# Nanobody substitutions against a DUF507 domain-containing protein

The binder covered a helical surface of a DUF507 domain-containing protein from Candidatus Paceibacterota, where hydrophobic side chains lay among charged ones.

Target sequence: MNTNSDYQQVLDTFKEHLLASGVPEQETGFILGRILRKIVEEVAEHIKNTVGEDVINTQQAEIARLFQEKAGQTIDSYRMQVVEKLLAEYEAA

Starting nanobody (VHH): QVQLQESGGGLVQAGGSLRLSCAVSGITIRDYFMYWYRQAPGKQRELVAIIAELNFTYYADSAKGRFTISRDNTKNTVYLQMDNLKPEDTAVYYCNADSRSSSYWGQGTQVTVSS

This is the structural model for those sequences.
């Protein structure tokens, strides 16, 4: 399994689409950075709302366990859903 | 009095490695999005890597497979491990801490890779 996670590859595919549509290479990095910020903010907010802010001071494995217990999916799975959602929103604009 | 202090830059031969550090005071990096950017002479500043809450990371194409961003919240420090360096990696590398309300930059550390 790729240790870089599935979302890196999805973002790379999106970058290839930007290049193919004529976006200059250096500009693609700025676009990806802004999109990644939105992804991370949305995922972190949902995790905090699901497991509680007092839990964020615990170890990462405990946060992951509680999220899966309460949300019925892994953090990785949810993160991928957010990645795909925000990229689709960007493309529709 | 927020301070971001980069270190670990220098001159290295192609194929070599460097580890950059960004020691932070005045804020808690756990609460910030931590970035490495670089700027080569005559070029625009470009994203290199991001590490955010819950160990989210992203790498620009130029960094993938060669660079690793990490952090140590107990030392309030962010790192960039750079392996298999190439002359095109020559640049000033900047650490950035960013949130919705504030953004802080370090002064940069020079990395020079000779062929």
């Amino acid at each position: 399994m790729n240790t870089n996670s599935d979302y890196q590859q999805v973002l790379d595919t999106f970058k290839e689409h930007l290049l193919a549509s004529g976006v200059p290479e250096q500009e693609t990095g700025f676009i990806l950075g802004r999109i990644l910020r939105k992804i991370v903010e949305e995922v972190a907010e949902h995790i905090k709302n699901t497991v509680g802010e007092d839990v964020i001071n615990t170890q990462q494995a405990e946060i992951a366990r509680l999220f899966q217990e309460k949300a019925g999916q892994t953090i990785d799975s949810y993160r991928m859903q957010v990645v795909e959602k925000l990229l689709a929103e960007y493309e529709a604009a | 009095q927020v301070q971001l202090q980069e270190s670990g830059g220098g001159l290295v031969q192609a194929g070599g490695s460097l580890r950059l550090s960004c020691a932070v005071s005045g804020i808690t990096i756990r609460d910030y999005f931590m970035y490495w950017y670089r700027q080569a002479p005559g070029k625009q500043r470009e994203l290199v890597a991001i590490i955010a809450e819950l160990n989210f990371t992203y790498y620009a194409d130029s960094a993938k497979g060669r660079f690793t961003i990490s952090r140590d919240n107990t030392k309030n420090t962010v790192y960039l491990q750079m392996d298999n360096l190439k002359p095109e990696d020559t640049a000033v590398y900047y650490c950035n801490a960013d949130s919705r309300s504030s953004s802080y930059w370090g002064q940069g550390t020079q990395v020079t890779v000779s062929s």

Structures and outcomes here were predicted, not measured, and real binding may differ. Numbering ran sequentially along each chain, without an antibody scheme. Every substitution was in the binder, and each mutant was built on and compared with the working design, the best up to that point.

## Y59L

Y59, in CDR2, hydrogen-bonded through its backbone to target Q8. The Y59L mutant showed unchanged predicted binding and was not kept. Leucine only grazed target Q8 and D12, while binder Y58 gained a hydrogen bond to D12, perhaps offsetting the loss.

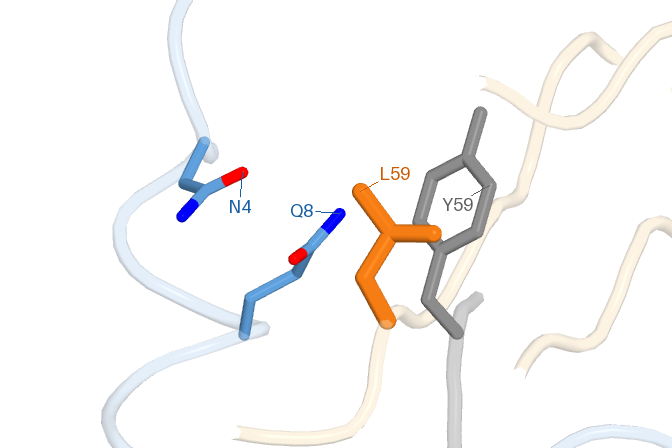
Y59L near target N4 and Q8, with the old side chain gray, the new one orange and target residues blue. Each close-up shows one of several predicted models, with close polar atoms joined by dashes; the text goes by what most predictions agree on, which may be fewer bonds.

## Y58F

Y58, in CDR2, rested against target Q8, L11, L32 and L36. The Y58F binder was modelled as comparable to the working design, which stayed. Phenylalanine kept these contacts except L32, suggesting that the hydroxyl mattered little.

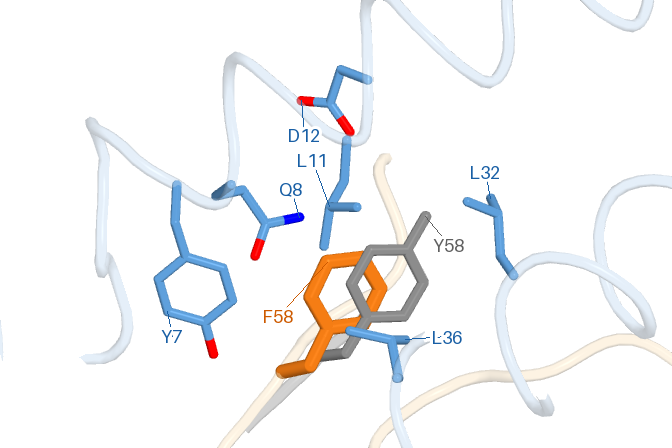
Y58F with target Q8, L11, L32 and L36.

## Y58D

Aspartate replaced the same tyrosine in its leucine-rich target patch. The predicted verdict was strongly destabilizing for binding, and the mutant was dropped. No reliable pose emerged, plausibly because a charge beside leucines is costly to desolvate.

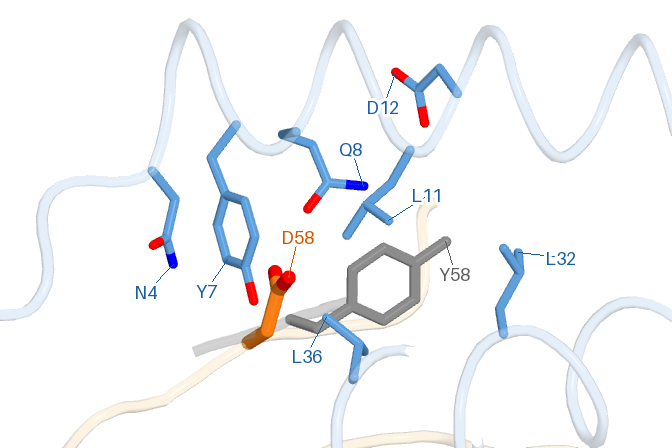
Y58D with target L11, D12, L32 and L36.

## Y59T

Threonine replaced Y59, the backbone partner of target Q8. The Y59T mutant showed about the same computed binding and was set aside. The backbone bond survived. With leucine also tolerated, this side chain seemed unimportant.

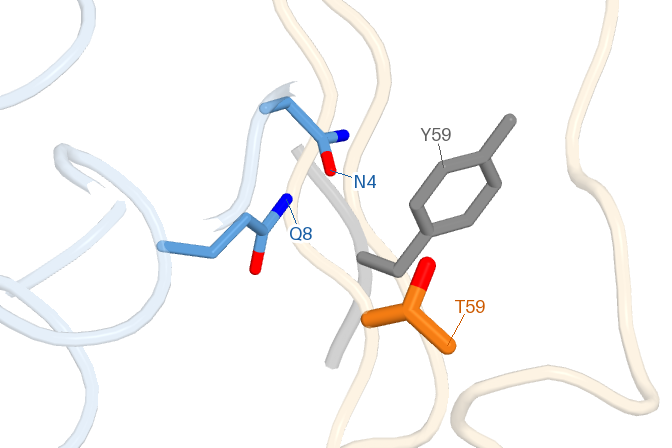
Y59T near target N4 and Q8.

## Y58V

Valine replaced the Y58 ring that lay against target Q8, L11, L32 and L36. This binder was predicted to be weaker than the working design and was discarded. Its placement was uncertain, but hydrophobicity alone evidently could not stand in for the ring.

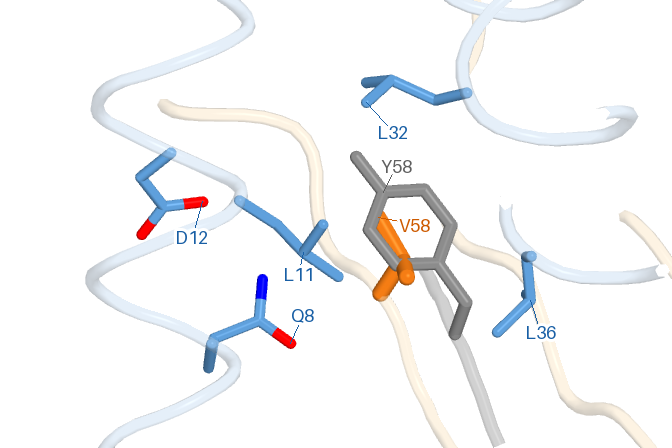
Y58V with target Q8, L11, L32 and L36.

## Y58A

Alanine cut the same ring back to a methyl group. The predicted verdict was stabilizing for binding, and Y58A became the working design. The binder shifted, leaving A58 touching only target L36. Binder F33 moved from target R37 and V40 to A44, and binder Y35 gained packing with R37 and a hydrogen bond to E41. Alanine may have allowed a fit that the rings, branched valine and charged aspartate did not.

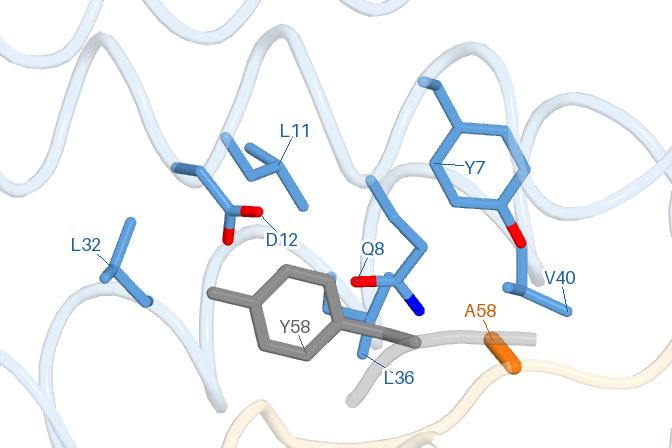
Y58A with target L11, L32, L36 and V40.

## D98Y

D98, in CDR3, formed a salt bridge with target R37, though it also sat near the like-charged E41. The D98Y mutant showed poorer predicted binding and was dropped. Tyrosine leaned on target E41, which apparently did not repay the lost bridge.

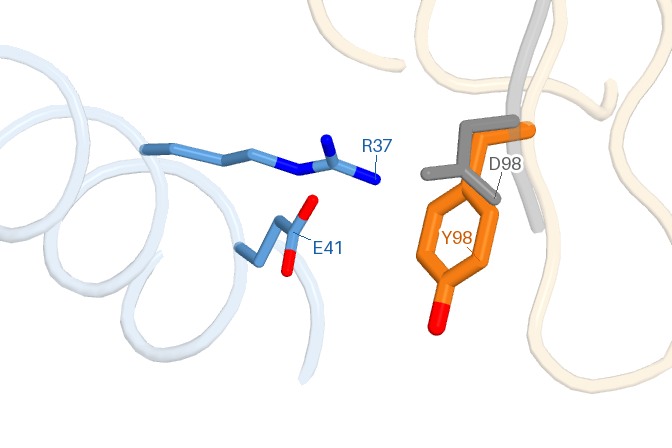
D98Y with target R37 and E41.

## Y35R/A58S

Y35, in CDR1, hydrogen-bonded to target R37 and E41, and binder A58 touched target L36. The double mutant was modelled as far weaker than the working design and was discarded. No dependable pose was found. Arginine may have repelled R37, or serine suited L36 poorly, but the effects were not separated.

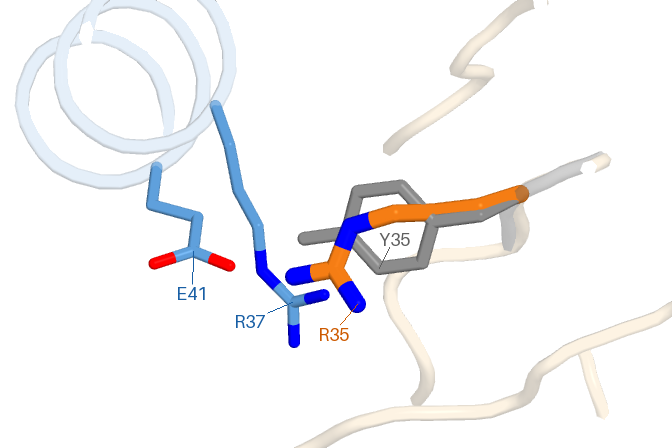
Y35R, laid onto the earlier design's pose, with target R37 and E41.

## L54W

L54, in CDR2, touched target I47 and I56 and made a backbone hydrogen bond to Q60. The computed verdict was stabilizing for binding, so L54W joined Y58A in the working design. Tryptophan spread across target A44, I47, I56, Q60 and I63, probably burying more hydrophobic surface. Binder F56 traded target I47 for V40 and V43.

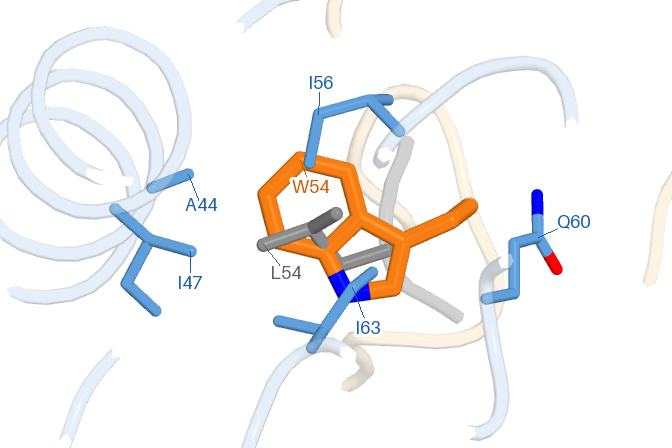
L54W with target A44, I47, I56, Q60 and I63.

## R30K/E53I

R30, in CDR1, brushed target N57, while E53, in CDR2, formed a salt bridge with target K48. The mutant showed poorer predicted binding and was not kept. Lysine found no stable partner, and isoleucine touched K48 without pairing its charge. The lost bridge was a plausible, though not isolated, cause.

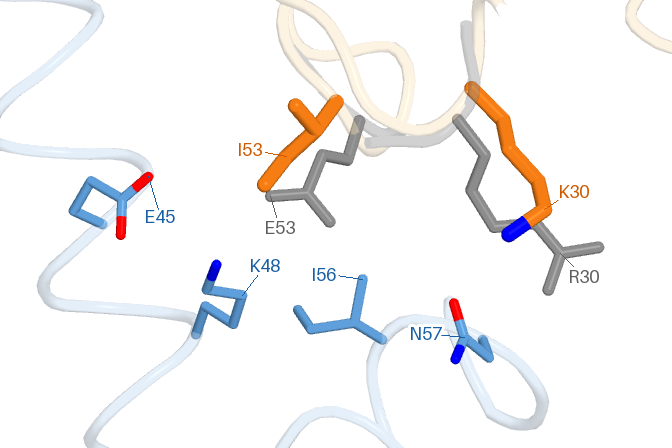
R30K/E53I with target E45, K48, I56 and N57.

## F56V

F56, in CDR2, covered target V40, V43 and A44. The F56V binder was predicted to be much weaker than the working design and was dropped. Valine scarcely reached V40, and binder W54 lost target Q60. The ring probably filled space that valine could not.

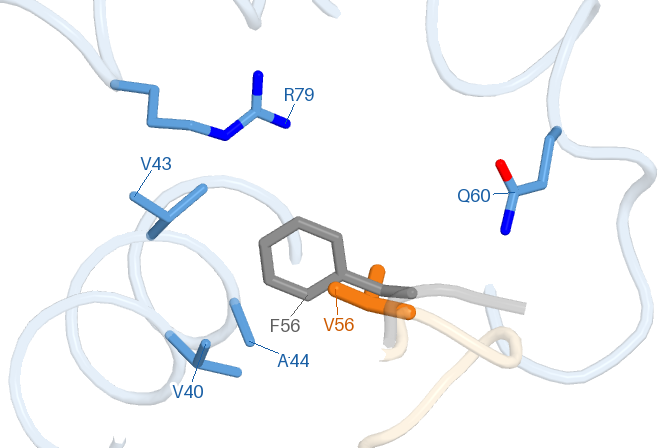
F56V with target V40, V43 and A44.

## F56I/D98E

These substitutions altered the F56 ring over target V40, V43 and A44 and the D98 bridge to target R37. The predicted verdict was strongly destabilizing for binding, and neither was kept. Glutamate preserved that bridge, but isoleucine held only V40, and binder E53 lost its bridge to target K48. Reduced packing was a likely contributor.

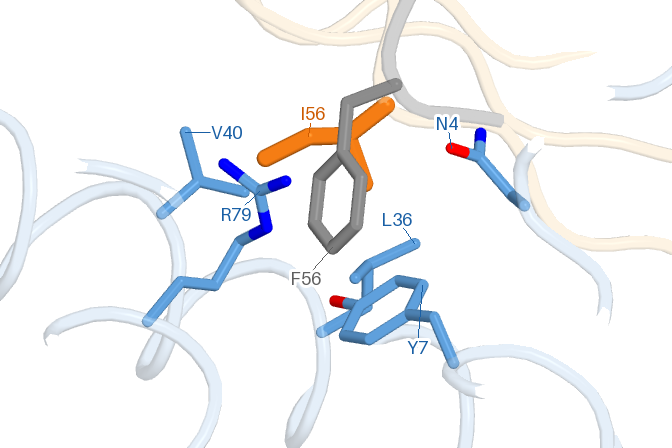
F56I with target L36, V40 and R79, the old binder laid onto the new pose.

## E53D/D98L

Binder E53 and D98 paired with target K48 and R37, respectively. The mutant showed far poorer computed binding and was discarded. Aspartate still bridged to K48, whereas leucine lost R37 and hardly met target E41. New salt bridges to target D12, K15 and E45 apparently did not compensate. This echoed D98Y, though E53D may have contributed.

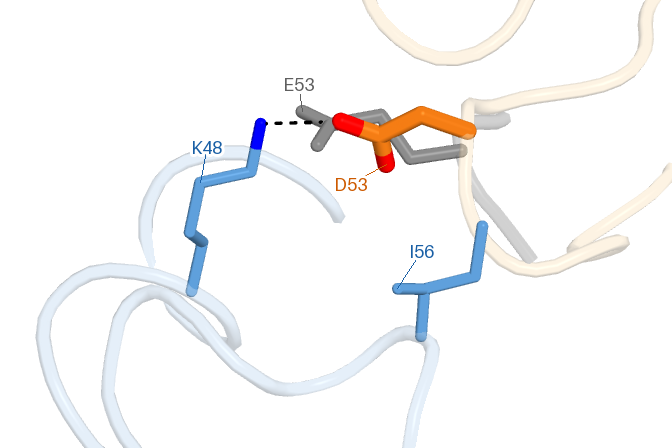
E53D with target K48 and I56.

## A52R/F56L

A52, in CDR2, lightly touched target A44, and binder F56 covered target V40, V43 and A44. This binder was modelled as far weaker than the working design and was dropped. Arginine sat near the positive target K48, whose bridge to binder E53 vanished, and leucine retained only A44. Repulsion and lost packing could both have mattered.

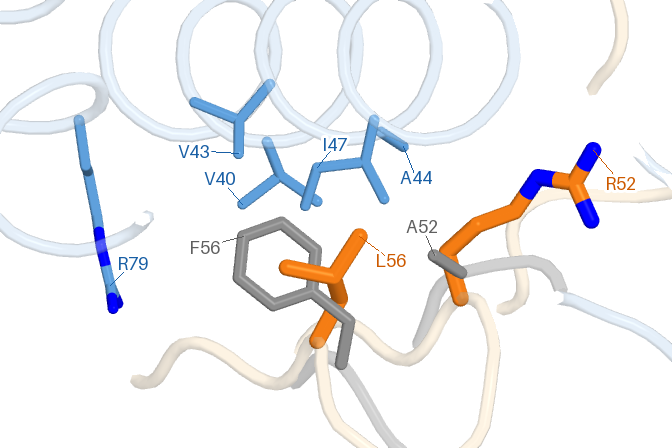
A52R/F56L with target V40, V43, A44 and I47.

## D31R/F33Y

In CDR1, D31 had no lasting target contact, and F33 lay against target E41 and A44. The predicted verdict was stabilizing for binding, and both substitutions entered the working design. Tyrosine kept the packing and added hydrogen bonds to target E45 and the E41 backbone. Arginine only skimmed target E53 and N57, and binder F56 regained target I47. The hydroxyl offered a likely explanation, but neither substitution was tested alone.

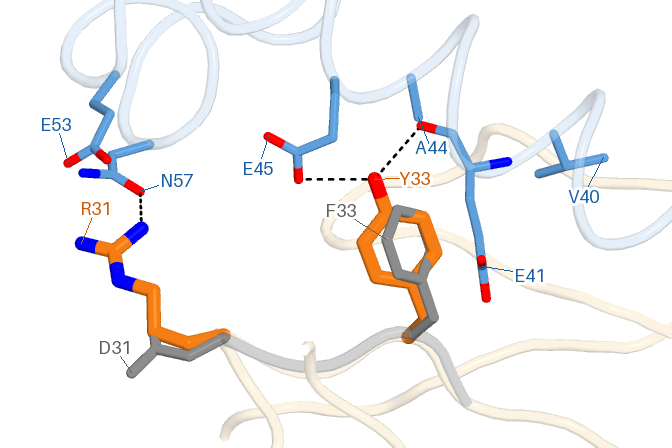
D31R/F33Y with target E41, A44, E45, E53 and N57.

## F56V

Binder F56 now covered target V40, V43, A44 and I47. In this background, the F56V mutant showed poorer predicted binding and was not kept. Valine held all but I47, yet binder Y33 and Y35 lost their hydrogen bonds to target E41. The ring may also have helped position CDR1.

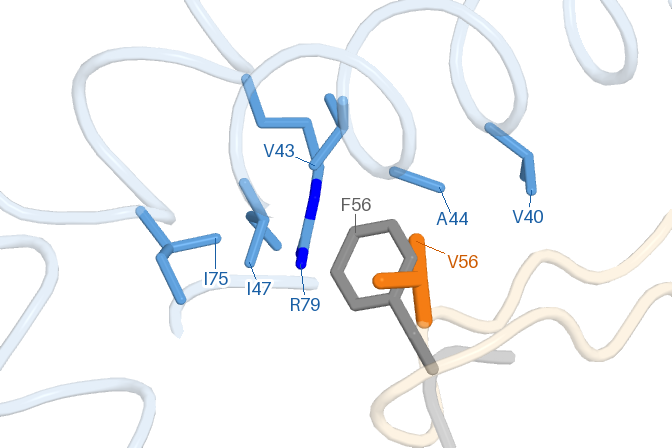
F56V with target V40, V43, A44 and I47.

## W54L

Binder W54 spanned target A44, I47, I56, Q60 and I63. With leucine restored, the binder was predicted to be far weaker than the working design, so tryptophan stayed. Leucine missed A44 and Q60, and binder F56 lost target V40, supporting the idea that this patch favored a broad ring.

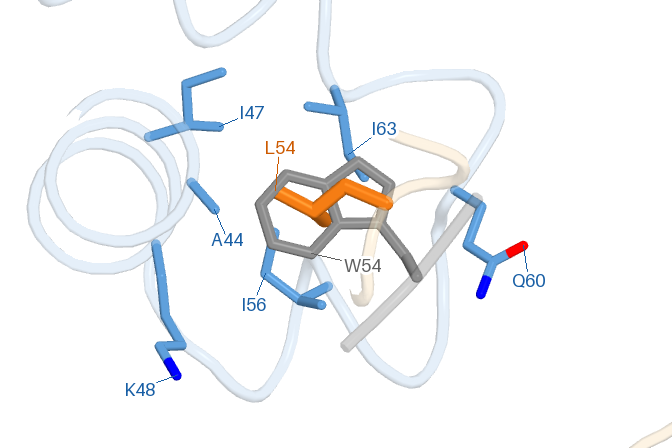
W54L with target A44, I47, I56, Q60 and I63.

## R30Q/E53D

Binder R30 had no consistent partner, while binder E53 packed against and bridged to target K48, near the like-charged E45. The computed verdict was destabilizing for binding, and the pair was dropped. Glutamine grazed target N57. Aspartate kept the bridge without the packing, and binder Y33, W54 and F56 all lost contacts. Its shorter reach may have been responsible, though R30Q could not be excluded.

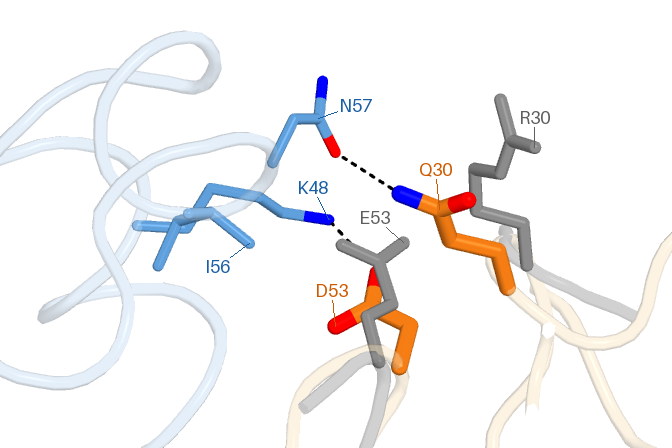
R30Q/E53D with target K48, I56 and N57.

## A52S

Binder A52 made only glancing contact with target A44. The A52S mutant showed far poorer predicted binding and was discarded. Serine's own contact was similar and did not explain the drop. Binder Y33 lost its bond to the target E41 backbone, and binder F56 lost target A44 and I47, so the hydroxyl may have disturbed its neighbors.

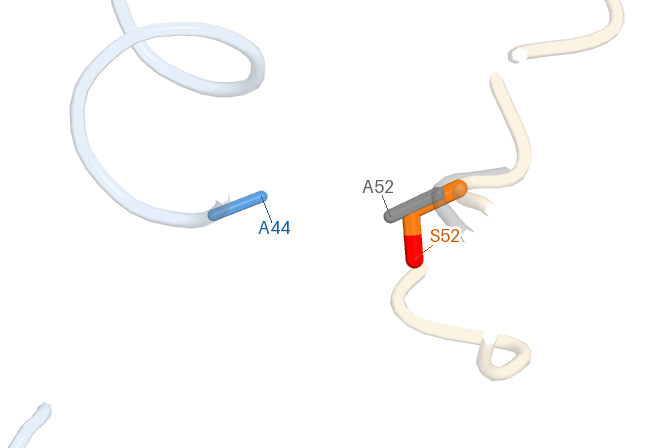
A52S beside target A44.

## Final design and the target's preferences

The best design overall carried D31R/F33Y/L54W/Y58A. It was predicted to bind far better than the start, with a confidently modelled interface.

Final sequence: QVQLQESGGGLVQAGGSLRLSCAVSGITIRRYYMYWYRQAPGKQRELVAIIAEWNFTAYADSAKGRFTISRDNTKNTVYLQMDNLKPEDTAVYYCNADSRSSSYWGQGTQVTVSS

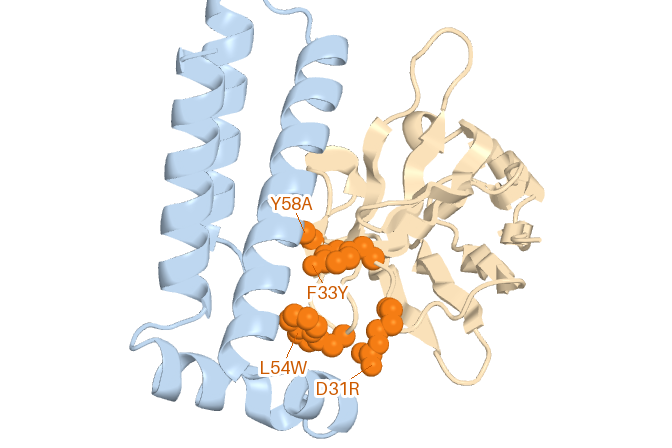
The final complex, with the target pale blue, the binder pale orange and side chains that differ from the start as orange spheres.

The predictions favored large aromatics in CDR2: binder W54 over target A44, I47, I56, Q60 and I63, and binder F56 over target V40, V43, A44 and I47. Beside them, they favored alanine at binder positions 52 and 58, the latter against target L36.

At the charged residues, they favored binder D98 pairing with target R37 and binder E53 with target K48. Binder Y35 engaged target R37 and E41, and binder Y33, introduced together with R31, bonded to target E41 and E45. Binder position 59 tolerated both replacements tried in the starting design.

The predictions argued against aliphatic side chains at binder positions 54 and 56, aspartate or valine at 58, serine at 52, and losing the acid at 98. Less certainly, because these came in pairs, they disfavored shortening or neutralizing binder E53 and placing arginine at binder 35 or 52, near the target's own positive charges.